# Fitting a helical minibinder to a mixed hydrophobic and charged site

This site asks a binder to cover exposed aromatic and aliphatic side chains that lie right beside lysines and arginines, which are costly to take out of water. The target is a DUF7662 domain-containing protein from Paenibacillus.

Target sequence: MNDYKPLGRYLFGQSKQTVTLTFEEVERILGFKLPPSATMQPHWWSNTILDSSSQSIAWLKAFWRVSRVELGQRKRVTFVRSEIA

Starting binder: SREDRLFAEYDRSFAEKEPFFERLERKGKRITKAEKERFTDLGWELLDLVDDIIIALRDIKRAGGGKTPSYLSAERELFAILRELRRLSLAFLE

Nothing here is measured; both structures and outcomes are computed predictions. Each design is compared with the baseline, meaning the best design so far. Edits are always in the binder, and I label target residues as such, since both chains start with a D51 and a K61.

## L82M

L82, on helix 3, rests against target F63 and I84. Checked in silico, L82M looks like a wash. Methionine keeps those partners and also reaches target I49 and K61, but the extra reach brings no evident benefit. Leucine stays.

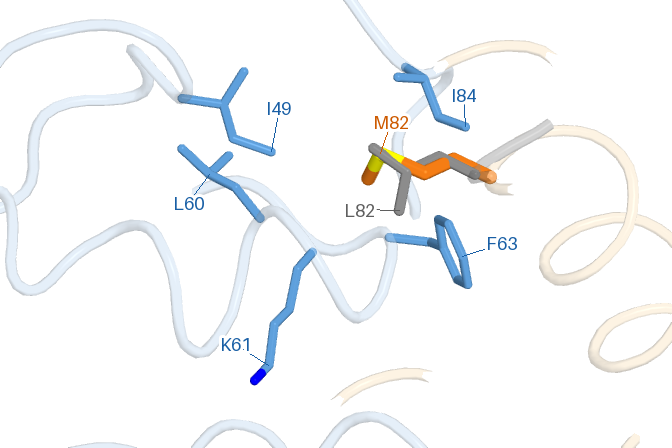
L82M, with the old side chain in gray, the new in orange, and target I49, L60, K61, F63 and I84 in blue. Here and below, any dashes link polar atoms that lie close in one sampled model; the text goes by what most predictions agree on, which may be fewer bonds.

## T40I and D51E

On helix 2, T40 touches target F12, while binder D51 forms salt bridges with target K5 and K61. With T40I and D51E, the binder is predicted to bind far more readily.

I40 covers target F12 and G13. E51 loses the bridge to target K5, keeps the one to target K61, and lies against target I57. Better nonpolar coverage may explain the gain, though neither edit can be credited separately. Both enter the baseline.

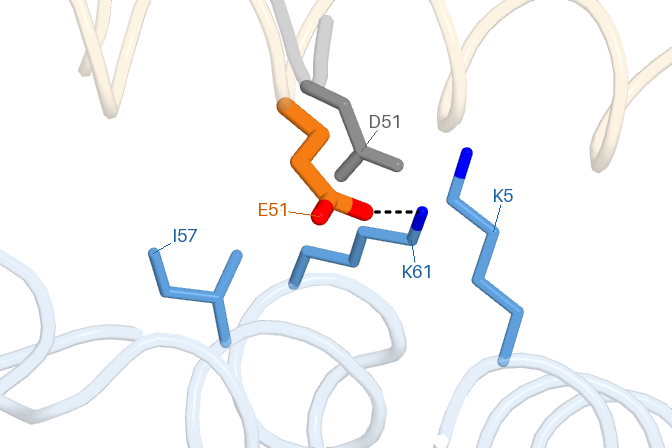
D51E beside target K5, I57 and K61.

## D41V and L82I

D41, on helix 2, pairs with target R9, and L82 meets target F63 and I84. Together, D41V and L82I make predicted binding much worse. V41 has no lasting contact, while I82 keeps leucine's partners. The lost salt bridge is a plausible cause, but isoleucine's branching near the backbone could also matter. Neither edit is kept.

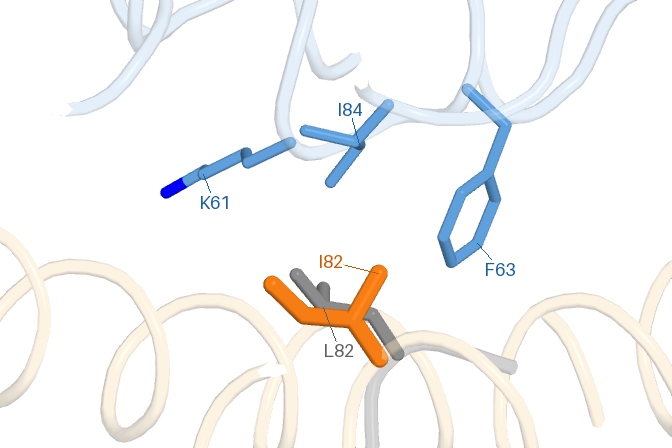
L82I with target K61, F63 and I84.

## R86L

R86, on helix 3, lies along target F63 and E83 and hydrogen-bonds to the backbone of target S82. Taken on its own, R86L is predicted to strongly disfavor binding. The variant cannot be placed reliably, so its contacts are unknown. Leucine lacks arginine's reach and polar tip, which probably matter here. Arginine stays.

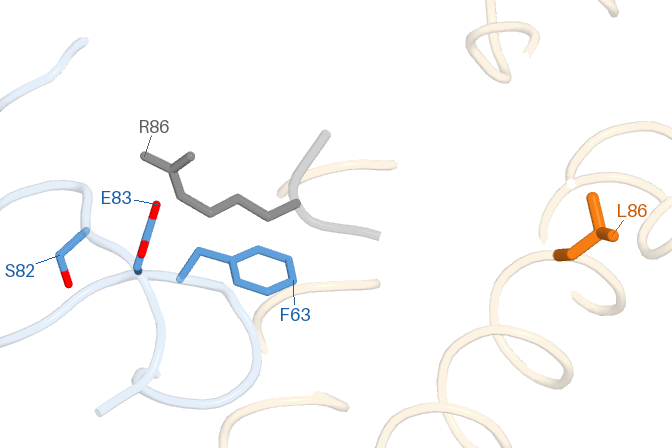
R86L overlaid on the baseline pose, near target F63, S82 and E83.

## K61R

Binder K61, on helix 2, forms a salt bridge with target D51. As modeled, K61R appears to leave binding unaffected. Arginine makes the same bridge, suggesting that either positive group serves. The baseline keeps lysine.

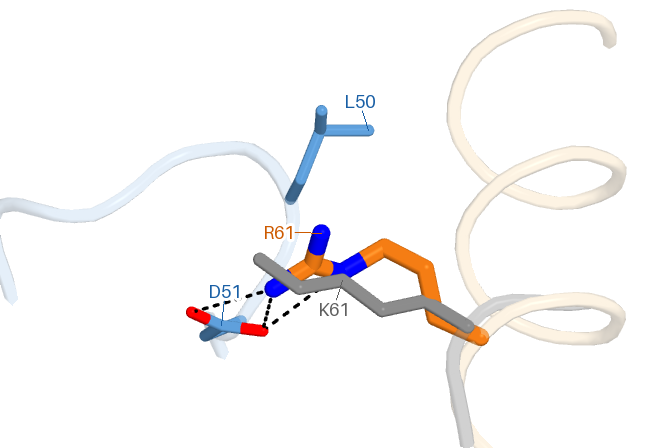
Binder K61R next to target L50 and D51.

## I40Y

I40 sits over target F12 and G13. For I40Y, we'd expect binding on par with the baseline's. Tyrosine still touches target F12 but leaves G13, and binder F39 loses contact with target F12. The position seems to tolerate a ring without profiting from it, and isoleucine stays.

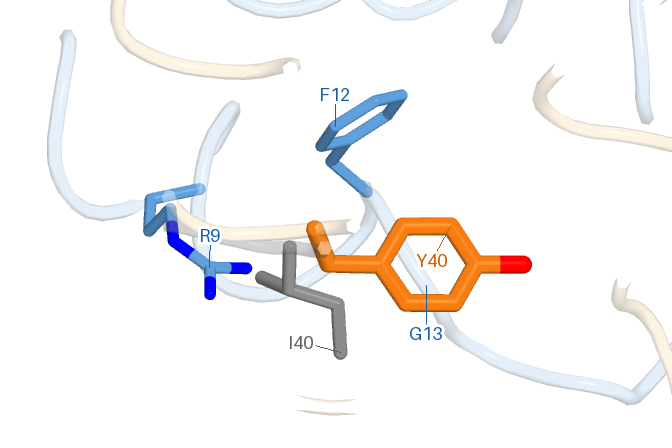
I40Y near target R9, F12 and G13.

## R86F

R86 contacts target F63, E83 and the backbone of S82. Checked in silico, R86F looks like a major downgrade. No trustworthy bound arrangement emerges. A ring might seem a natural partner for target F63, but, like leucine, it cannot replace arginine's charge or hydrogen bonding, which is the likely problem. The edit is dropped.

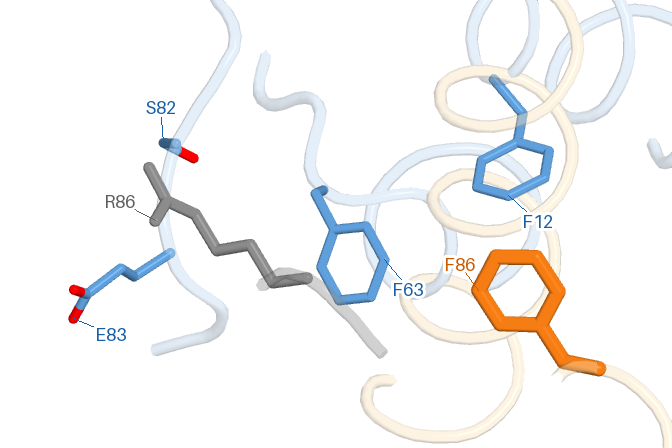
R86F overlaid on the baseline pose, with target F12, F63, S82 and E83.

## L93N

L93, at the end of helix 3, only grazes target F12 and S15. With L93N, the binder is predicted to bind much as before. Asparagine hydrogen-bonds to the backbone of target F12 and Q14, while binder S89 slips off target F12. Such bonds may only repay the cost of displacing water. Leucine stays.

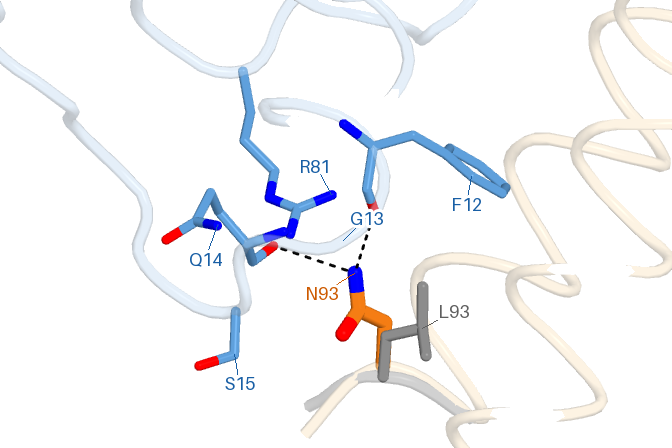
L93N alongside target F12, G13, Q14, S15 and R81.

## D48H

D48, on helix 2, bridges target K5 and K61. D48H makes the binder bind worse in the prediction. Histidine leans on target K5 and keeps neither bridge, although binder E51 now pairs with that lysine. The ring may be poorly shaped to give target K61 a polar partner. The baseline is unchanged.

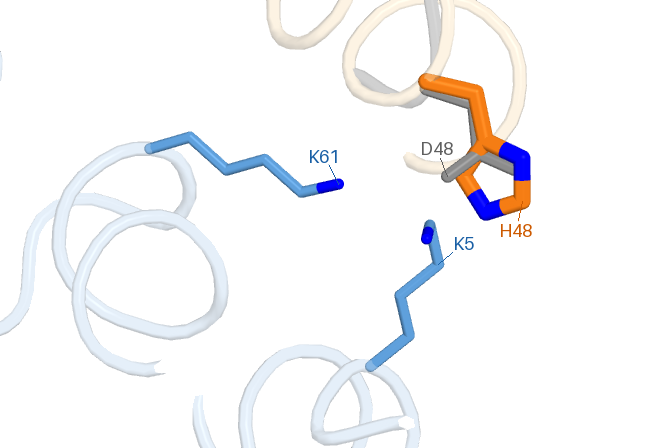
D48H with target K5 and K61.

## D48N

This design starts from the same D48 and its salt bridges to target K5 and K61. On its own, D48N is predicted to favor binding.

Asparagine touches target K5 and hydrogen-bonds to target K61, while binder E51 again picks up target K5. That shift also occurs with histidine, so the difference probably lies in keeping a compact polar partner for target K61. A negative charge seems unnecessary with E51 nearby. D48N joins the baseline.

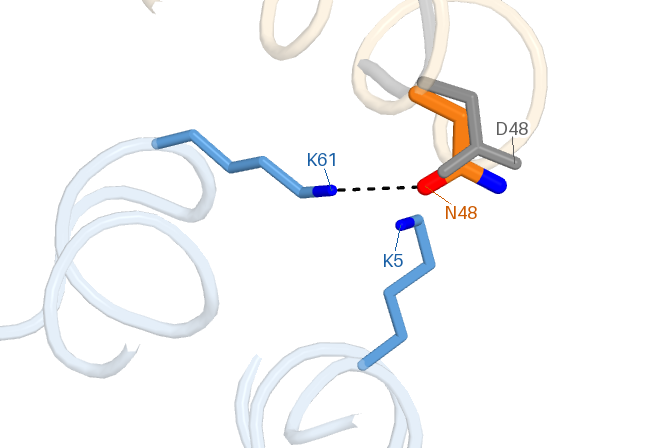
D48N with target K5 and K61.

## N48Q and L82Y

N48 contacts target K5 and K61, and L82 now rests on target F63. For N48Q with L82Y, we'd expect weaker binding than the baseline's. Glutamine preserves asparagine's contacts. Tyrosine touches target K61, F63 and I84 and hydrogen-bonds to the backbone of target L60. These contacts don't explain the loss or show which edit causes it. Neither is kept.

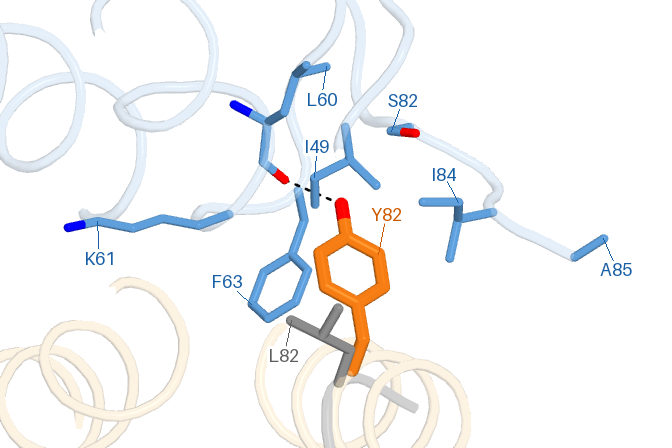
L82Y among target residues including L60, K61, F63 and I84.

## L47D

L47, on helix 2, nestles among target F12, K61, A62 and F63. Checked in silico, L47D looks like a severe downgrade.

Aspartate gains a salt bridge to target K61 but gives up the other partners, and binder W44 and N48 lose their hold on that lysine. Putting a charge into this largely nonpolar spot probably costs more than the bridge returns. Leucine stays.

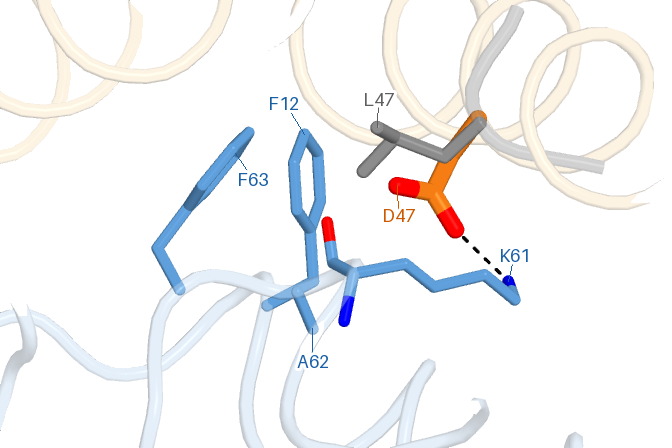
L47D amid target F12, K61, A62 and F63.

## I40E and I54V

I40 covers target F12 and G13, while I54, further along helix 2, meets target I49 and I57. With I40E and I54V, the binder is expected to bind about as before. E40 trades its packing for a salt bridge to target R9, and V54 keeps isoleucine's partners. Both edits may be tolerated, or their effects may cancel. Neither carries forward.

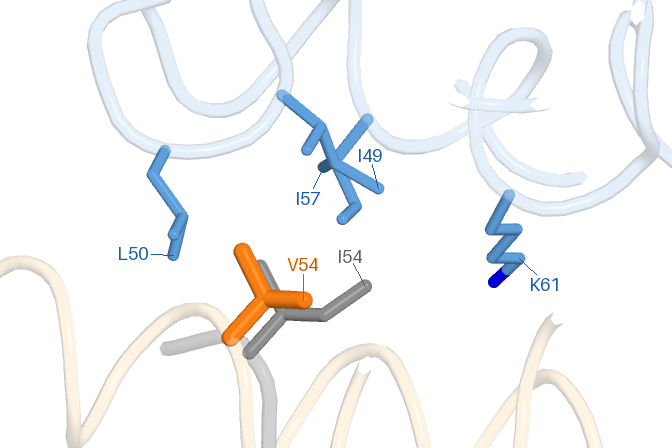
I54V facing target I49, L50, I57 and K61.

## L90K

L90, on helix 3, has no persistent contact with the target. L90K improves predicted binding.

Lysine makes no lasting contact either. Elsewhere, binder I40 reaches target R9 and binder E94 hydrogen-bonds to target Q17, while binder R86 loses its bond to target S82 and approaches the like-charged target R81. These mixed shifts offer no clear explanation, though lysine may suit an exposed position better than leucine. L90K enters the baseline.

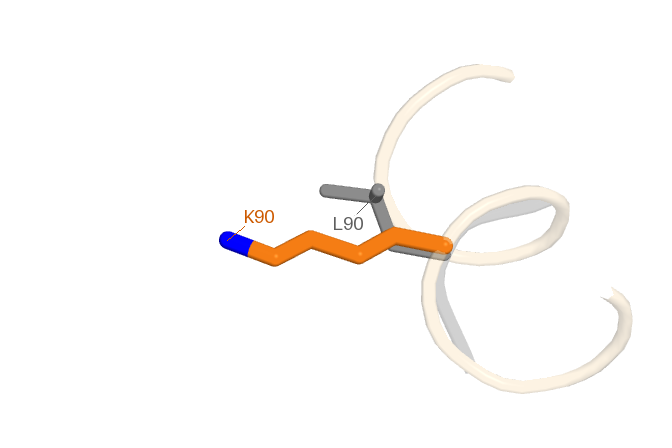
L90K, with no target residue close enough to draw.

## G43W

G43, on helix 2, just brushes target F12. As modeled, G43W appears to impair binding badly. Tryptophan reaches target F12 and F63, but binder F39 loses target F12, and binder I40 loses target R9 and G13. The bulky ring probably wedges this part of the helix away from the surface. Glycine stays.

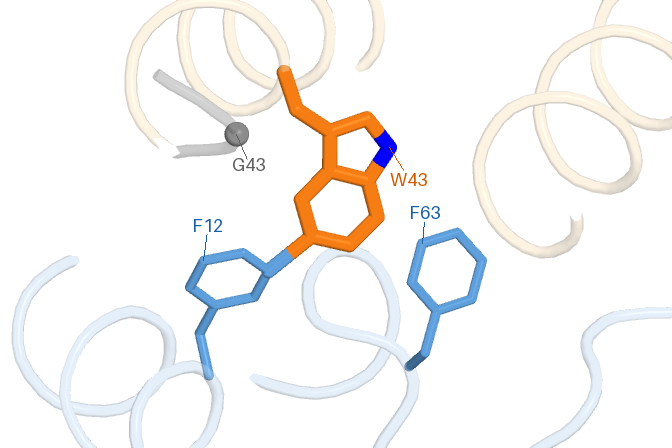
G43W against target F12 and F63.

## E51L

E51 bridges target K5 and K61 and lies against target I57. For E51L, we'd expect far weaker binding than the baseline's. Leucine touches the same residues but forms no salt bridges, so it probably crowds the lysines without compensating their charge. Glutamate stays.

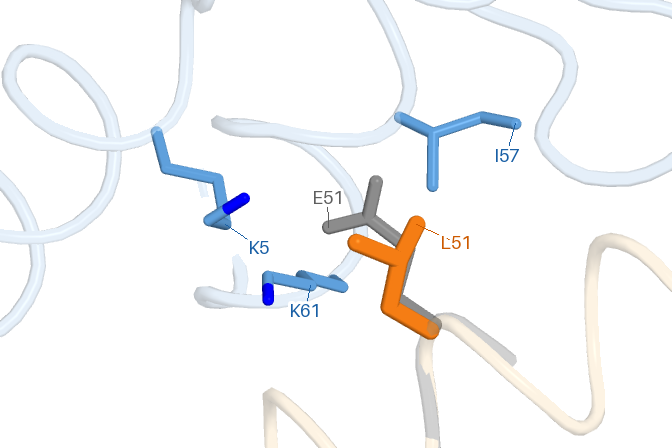
E51L beside target K5, I57 and K61.

## I40Y and L47Y

I40 touches target R9, F12 and G13, and L47 sits among target F12, K61, A62 and F63. Checked in silico, I40Y with L47Y looks like a large downgrade. The pose is too uncertain to read contacts from. Since I40Y alone is neutral on an earlier baseline, an oversized Y47 is the likelier cause, though it is not tested alone. Neither edit is kept.

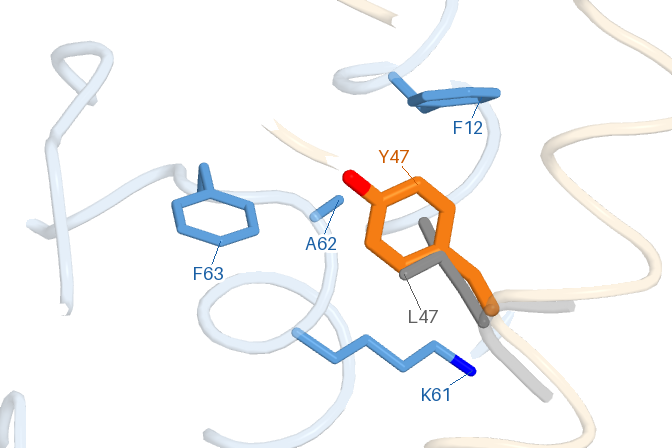
L47Y with target F12, K61, A62 and F63.

## The resulting design: T40I, D48N, D51E and L90K

The best design overall is: SREDRLFAEYDRSFAEKEPFFERLERKGKRITKAEKERFIDLGWELLNLVEDIIIALRDIKRAGGGKTPSYLSAERELFAILRELRRLSKAFLE

It is predicted to bind far better than the start, with a confidently modeled interface.

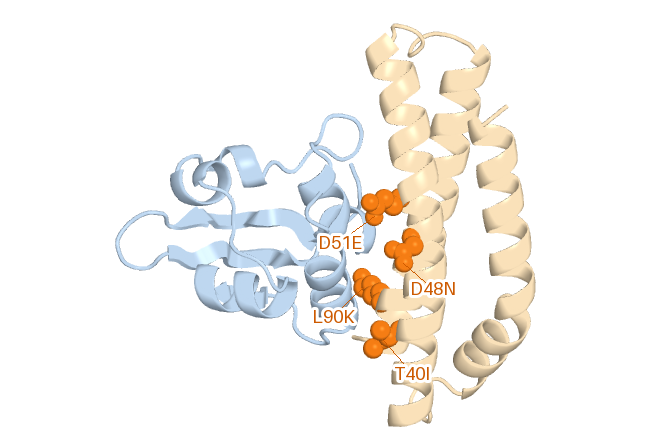
The final complex, with the target pale blue, the binder pale orange, and side chains that differ from the start as orange spheres.

## What this target wants

The predictions favor a nonpolar face across binder helices 2 and 3. Binder F39, I40, W44 and L47 gather around target F12; binder L47, L82 and L85 cover target F63; and binder I54 and F79 meet target I49. Several of these roles rest on modeled contacts alone. Leucine is preferred at 47 and position 43 probably needs to stay small, whereas 40 tolerates tyrosine and 82 methionine.

Around that face, they favor specific polar partners: glutamate at binder 51 and asparagine at 48 for target K5 and K61, probably aspartate at 41 for target R9, either lysine or arginine at 61 for target D51, and arginine at 86 beside target F63 and E83. Lysine is preferred to leucine at binder 90, even without direct contact.

They disfavor hydrophobic replacements at binder 51 and 86, aspartate and probably tyrosine at 47, histidine at 48, and tryptophan at 43. Added contacts alone are a poor guide, so check whether a new side chain dislodges its neighbors or leaves a target charge unpaired.